Biochemist: The target is cobalt chelatase, with this sequence: MTNKVVVCNGCCCGRVEKGHSEVPVDLLKDAWYKYGLEDDVKLTISDCLGPCSMHNVSLLKTSHGHTWLGKLSENEHFEALIEWALSVSSDGDSAELPELLEAHRFVRDESNS

The starting binder is a nanobody, numbered sequentially along its chain: QVQLVESGGGVVQPGRSLRLSCAASGFDDSDLSIGWYRQAPGKQRELVASIRILFGGLNYADSVKGRFTISRDNSKNTMYLQMNSLKPEDTAVYYCARSHRVYLRRESDASYWGQGTQVTVSS

Backbone model:
Amino acid sequence: MTNKVVVCNGCCCGRVEKGHSEVPVDLLKDAWYKYGLEDDVKLTISDCLGPCSMHNVSLLKTSHGHTWLGKLSENEHFEALIEWALSVSSDGDSAELPELLEAHRFVRDESNS
Amino acid sequence: QVQLVESGGGVVQPGRSLRLSCAASGFDDSDLSIGWYRQAPGKQRELVASIRILFGGLNYADSVKGRFTISRDNSKNTMYLQMNSLKPEDTAVYYCARSHRVYLRRESDASYWGQGTQVTVSS
């Protein structure tokens, strides 16, 4: 199973015209290229992940399950997604969630199995 | 050489300035932040200033804001700490650090350390 970072940029995410925080898509793509992360972790930009009340949303996927992250509103939150991806590349799919992101974890009532 | 090397420490009078340098050779590509910590006798090592590598965001301890300036020279792979208006309470061993964590706050957040350089501010 491929490890993934899914970043919402659409629907309610990145809607600066609504006062929502920008999603730094180009910076994330540049980091994936710079660090060569594609071999270990796939970055996917999705139009919608919902729920809208938790914008901006991202989803981490590993063989161990899904981690839902919401209210990602500052550049350091998205930098922490890169931190996680780098730790997966070096330590495998059991890499720990960066402490900065722990407060942004939320429970989603959804099954993908 | 693969290491962090500090220089520029010394003994100075209050109100004077020092500039610390940290040269890095051989680095971990996964580094996301760099910074300076200090440790006074009997105290825990504390963050002084840091730079987030990708976005360039800066952070300073409240006790040094307005007096210290962190910077880096990417062409020389060197980080600097300009310390102005030094006070006796700035006396400490100063360590440069690199981390694969974005958020530097505690000693445990740093991944790599230099050997430290002593700064002593006394009359």
């Amino acid at each position: 199973m491929t490890n993934k970072v899914v970043v919402c940029n659409g629907c309610c995410c990145g809607r600066v015209e609504k006062g929502h925080s920008e999603v730094p898509v180009d910076l994330l793509k540049d980091a994936w290229y710079k660090y060569g992360l594609e071999d270990d972790v796939k970055l996917t930009i999705s139009d919608c992940l919902g729920p809208c009340s938790m914008h901006n949303v991202s989803l981490l996927k590993t063989s161990h399950g899904h981690t839902w992250l919401g209210k990602l509103s500052e550049n350091e939150h998205f930098e922490a997604l890169i931190e996680w991806a780098l730790s997966v590349s070096s330590d495998g799919d059991s890499a720990e969630l960066p402490e900065l992101l722990e407060a942004h974890r939320f429970v989603r009532d959804e099954s993908n199995s | 050489q693969v290491q962090l090397v500090e220089s520029g420490g010394g003994v100075v009078q209050p109100g004077r300035s020092l500039r610390l340098s940290c040269a890095a050779s051989g680095f971990d590509d996964s580094d996301l932040s760099i910074g300076w910590y200090r440790q006074a006798p009997g105290k825990q090592r504390e963050l002084v200033a840091s730079i987030r590598i990708l976005f360039g965001g800066l952070n300073y301890a409240d006790s040094v804001k307005g007096r210290f300036t962190i910077s880096r020279d990417n062409s020389k792979n060197t980080m600097y700490l300009q310390m102005n208006s030094l006070k006796p309470e700035d006396t400490a061993v100063y360590y440069c650090a690199r981390s694969h964590r974005v958020y530097l706050r505690r000693e445990s957040d740093a991944s790599y350390w230099g050997q430290g350089t002593q700064v002593t501010v006394s009359s």

Structural biologist: All structures and binding effects here are computed, not measured.

Biochemist: The first round is F55Y, in the binder's CDR2. What does it do?

Structural biologist: F55 rests against target L27, N75 and E79, with a backbone hydrogen bond to E79. With tyrosine, predicted affinity is far lower, so the starting design remains the parent, the one we build on. The variant cannot be placed reliably on the target. Perhaps the added hydroxyl is hard to accommodate.

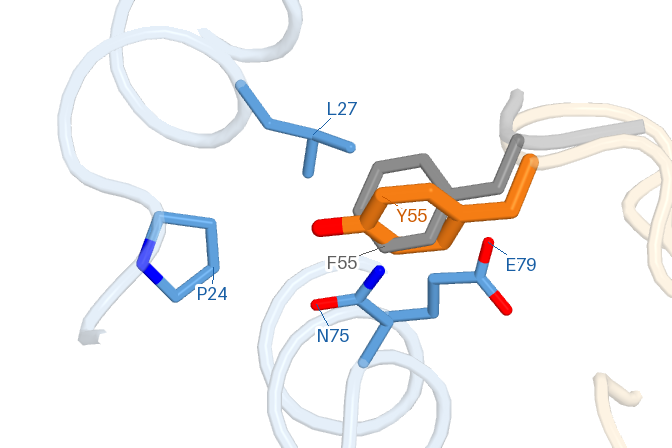
F55Y beside target P24, L27, N75 and E79, with the old side chain gray, the new one orange and target residues blue. In every panel, a dashed line is a polar contact in that particular model; only those that persist from model to model count as bonds in the text.

Biochemist: What about H100D, in CDR3?

Structural biologist: Binder H100 only grazes target E83. The mutation is expected to hurt and is dropped. No dependable binding arrangement emerges, but a negative charge next to that glutamate would plausibly be repelled.

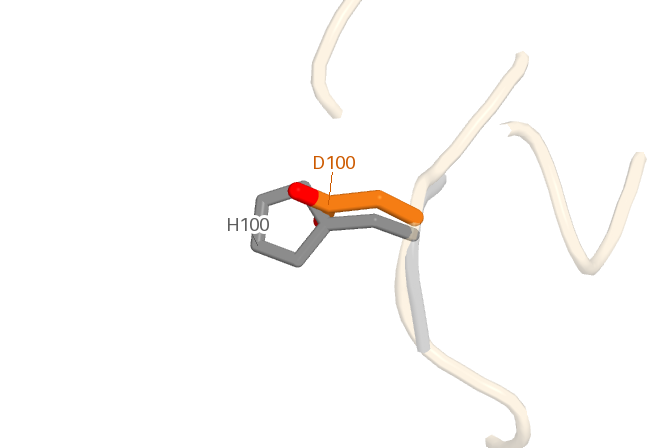
H100D, with no target residue close enough to be drawn.

Biochemist: How does F55K fare?

Structural biologist: It replaces the ring lying against target L27, N75 and E79 with a flexible, positive side chain. Predicted affinity is much lower, and the parent stays. The binding geometry becomes uncertain. My inference is that nearby glutamates cannot compensate for bringing a charge close to the target's nonpolar L27.

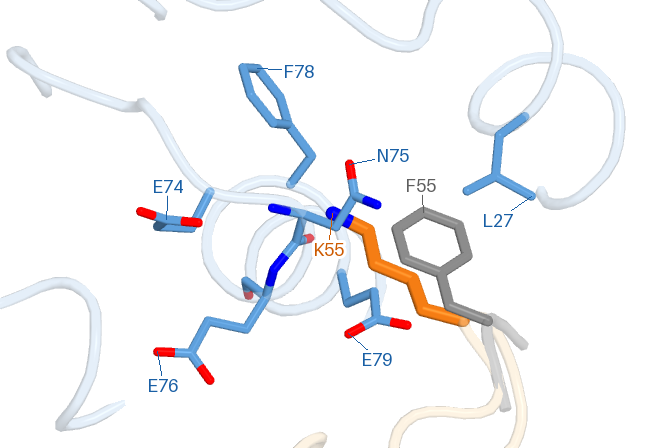
F55K laid onto the parent's pose, with target residues including L27, N75, E76 and E79.

Biochemist: And I53L, also in CDR2?

Structural biologist: Binder I53 has no persistent contact with the target. Predicted affinity is about the same, so isoleucine stays. Leucine makes no lasting contact either, which may explain the tolerance. Elsewhere, binder L32 loses its contact with target Y35 at no evident cost.

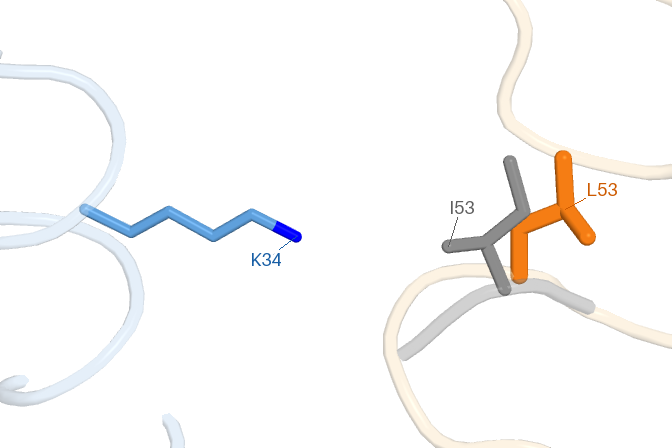
I53L, shown with target K34.

Biochemist: What happens with the opposite swap next door, L54I?

Structural biologist: Binder L54 nestles against target Y35 and I82. Isoleucine lowers predicted affinity and is not kept. The modelled complex is too uncertain to read contacts from. Since the two residues are equal in size, branching closer to the backbone may suit this hydrophobic patch less well.

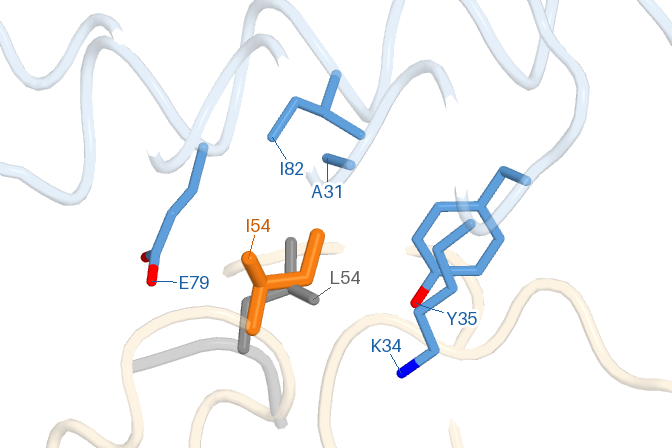
L54I among target A31, K34, Y35, E79 and I82.

Biochemist: What does F55N do?

Structural biologist: It puts a small amide where the ring meets target L27, N75 and E79. This is expected to hurt badly, so phenylalanine remains. There is no trustworthy placement for the variant, though lost nonpolar contact with target L27 is a reasonable suspicion.

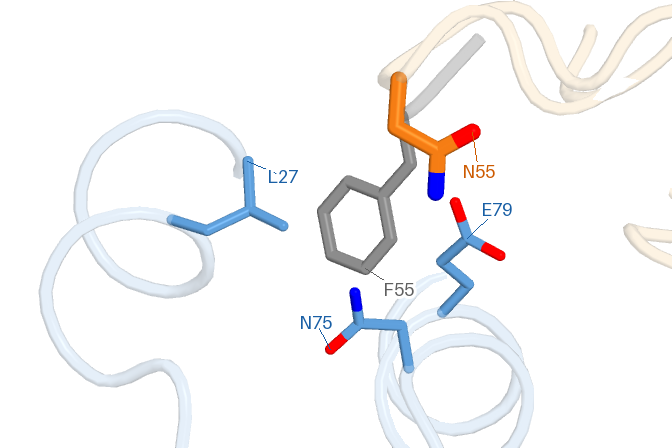
F55N laid onto the parent's pose, beside target L27, N75 and E79.

Biochemist: How about R101S, in CDR3?

Structural biologist: Binder R101 lies against target E83. Predicted affinity is lower with serine, and the parent is unchanged. Where the variant would sit is unclear. Serine gives up both reach and positive charge, either of which could matter on this acidic surface.

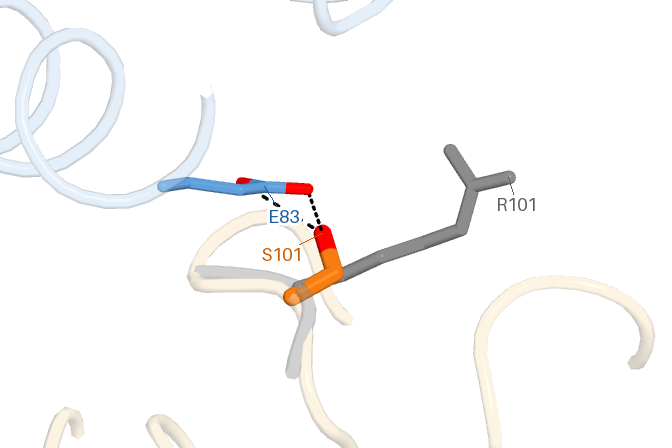
R101S next to target E83.

Biochemist: What comes of F55L?

Structural biologist: The parent's ring touches target L27, N75 and E79, alongside the backbone hydrogen bond to E79. Leucine leaves predicted affinity essentially level and is not adopted. It keeps the L27 and N75 contacts but loses those to E79. Binder L54 now reaches target L27 and binder Y103 reaches target L100, while binder L32 lets go of target Y35. These gains and losses may cancel.

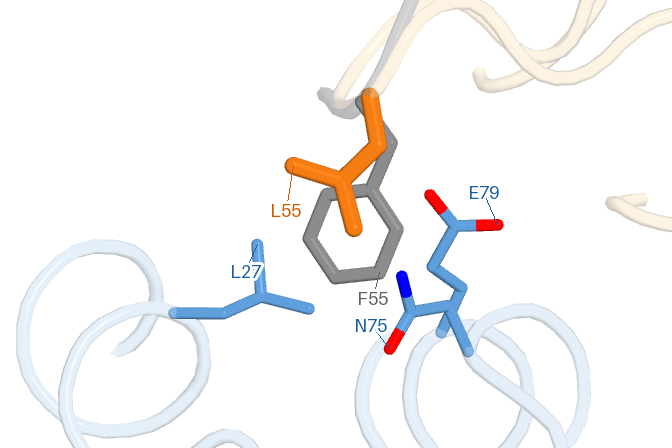
F55L with target L27, N75 and E79.

Biochemist: And its isomer, with F55I?

Structural biologist: The same phenylalanine contacts with target L27, N75 and E79 are at stake. Predicted affinity falls steeply, and the mutation is discarded. No convincing bound arrangement is available to explain why. The contrast with leucine suggests that shape matters here, beyond hydrophobicity alone.

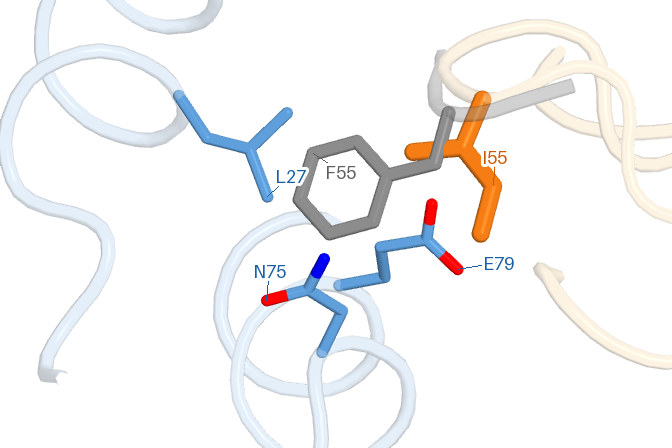
F55I with target L27, N75 and E79.

Biochemist: What is the effect of R101Y?

Structural biologist: An aromatic ring replaces the arginine resting on target E83. That is expected to hurt greatly, so arginine stays. The variant's position on the target is unresolved. With serine and tyrosine both disfavored, I infer that a long, flexible, positive side chain suits this spot.

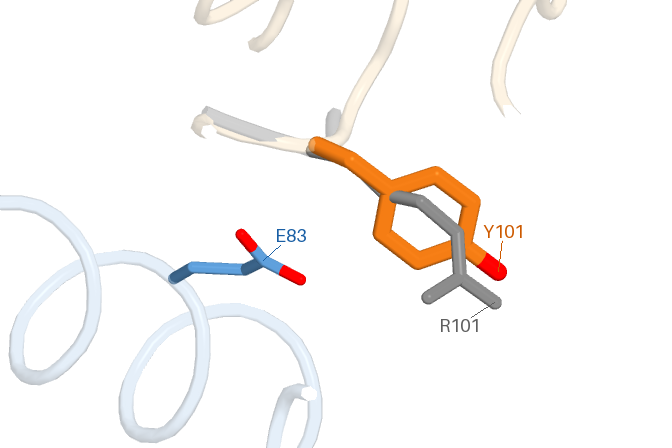
R101Y next to target E83.

Biochemist: What about S30H, in CDR1?

Structural biologist: Binder S30 just brushes target L86. With histidine, predicted affinity is higher, and this variant becomes the parent. H30 sits against L86, probably because the larger side chain spans a gap that serine leaves. Binder L32 loses its contact with target Y35, apparently an affordable loss.

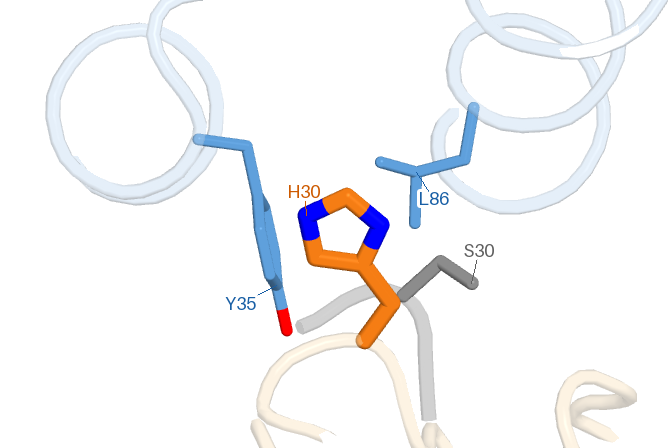
S30H near target Y35 and L86.

Biochemist: On that parent, what does L32N do?

Structural biologist: Binder L32 leans on target E83 and L86. Asparagine gives lower predicted affinity, so leucine is retained. N32 keeps only the L86 contact, and the nanobody sits differently on the target. A polar amide is probably a poorer partner for that leucine, though the shift makes a purely local explanation uncertain.

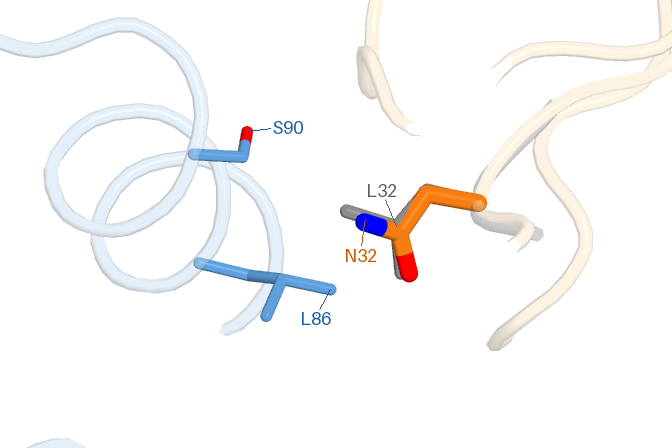
L32N near target L86 and S90, with the parent laid onto the new pose.

Biochemist: How does Y103L, in CDR3, turn out?

Structural biologist: In the parent, Y103 has no consistent target contact. The mutation is expected to help, and it joins S30H in the new parent. Leucine shows no consistent contact in this round either, so the contacts do not explain the gain.

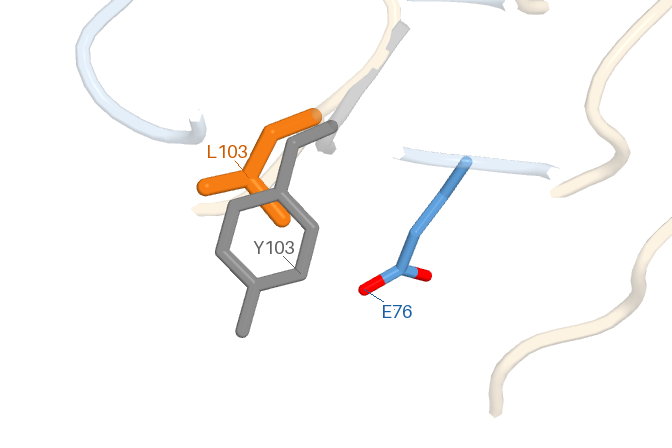
Y103L, shown with target E76.

Biochemist: What does F55Y do in this background?

Structural biologist: Binder F55 now touches target P24, L27, N75, E79 and I82, and has its backbone hydrogen bond to E79. Predicted affinity is lower with tyrosine, and the parent stands. Y55 retains the other contacts but loses I82 and the hydrogen bond. Making room for the hydroxyl may nudge the residue out of position.

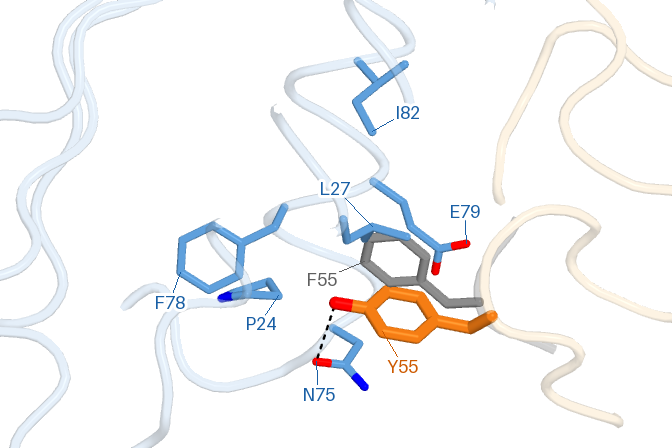
F55Y amid target P24, L27, N75, F78, E79 and I82.

Biochemist: And F55T?

Structural biologist: It removes the ring that spans target P24, L27, N75, E79 and I82. Predicted affinity is higher, so F55T is carried forward with S30H and Y103L. Threonine touches only L27 and E79, and a hydrogen bond to E79 takes the place of the earlier backbone one. Plausibly its methyl group suits the leucine while its hydroxyl suits the glutamate, a pairing neither isoleucine nor asparagine offers. Those mutations come from a different parent, however, so the comparison is imperfect.

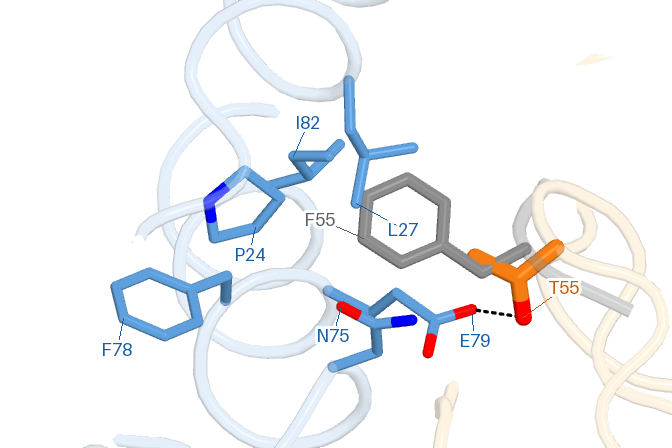
F55T amid target P24, L27, N75, F78, E79 and I82.

Biochemist: What happens with D31I, in CDR1?

Structural biologist: Binder D31 makes only glancing contact with target Y35. Predicted affinity hardly changes, and aspartate stays. Isoleucine also just skims Y35, so the position is probably too peripheral for extra hydrophobic surface to count.

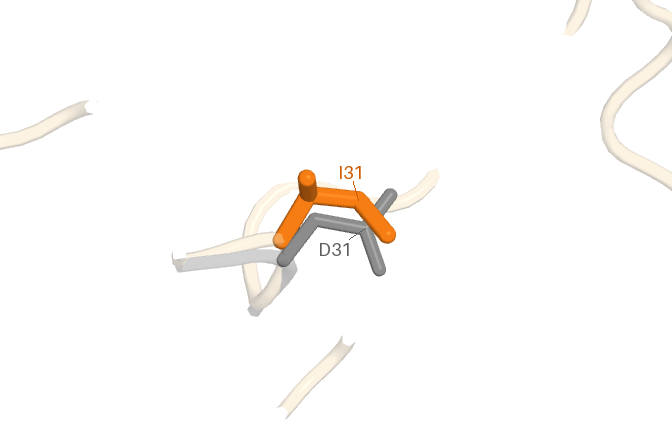
D31I, with no target residue near enough to be drawn.

Biochemist: Which design comes out best overall?

Structural biologist: The one carrying S30H, F55T and Y103L. Its predicted affinity is far higher than the starting design's, and its interface is modelled with confidence. Its sequence is: QVQLVESGGGVVQPGRSLRLSCAASGFDDHDLSIGWYRQAPGKQRELVASIRILTGGLNYADSVKGRFTISRDNSKNTMYLQMNSLKPEDTAVYYCARSHRVLLRRESDASYWGQGTQVTVSS

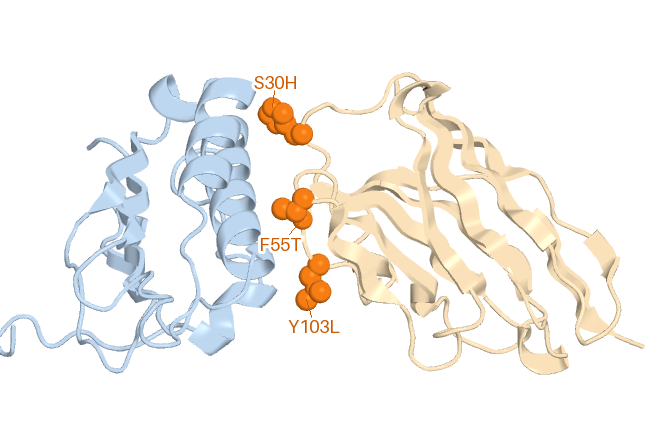
The whole final complex, with the target pale blue, the binder pale orange and the side chains of S30H, F55T and Y103L as orange spheres.

Biochemist: So what does this target want from a binder?

Structural biologist: The predictions favor a binder that matches a helical surface where nonpolar patches lie beside glutamates. On the nonpolar side, binder H30 covers target Y35 and L86, binder L32 meets target E83 and L86, and binder L54 fits against target Y35 and I82. Position 30 appears to benefit from more reach than serine has, while leucine is preferred to asparagine at 32 and to isoleucine at 54.

The glutamates are met largely by arginines. Binder R52 forms salt bridges with target E76 and E79, binder R106 forms one with target E99, and binder R101 lies on target E83. Binder V102 adds contacts with target E76 and E79 and a backbone hydrogen bond to E83. Of these binder positions only 101 is varied, so the case for the others rests on the modelled structure.

Binder position 55 straddles both kinds of surface, between target L27 and E79. Threonine is favored there, at least alongside H30 and L103, while phenylalanine and leucine are comparable in the starting background. Leucine is also favored over tyrosine at binder position 103. It touches target L100 in the final model, although that contact is not evident when the mutation first appears.

The predictions argue against tyrosine, lysine, asparagine or isoleucine at binder position 55, serine or tyrosine in place of binder R101, and aspartate at binder position 100, near target E83. Binder D109 remains close to the like-charged target E99, a possible liability that no round examines. Overall, they favor well-fitted side chains on the nonpolar patches, positive or hydrogen-bonding partners for the glutamates, and no added negative charge beside them.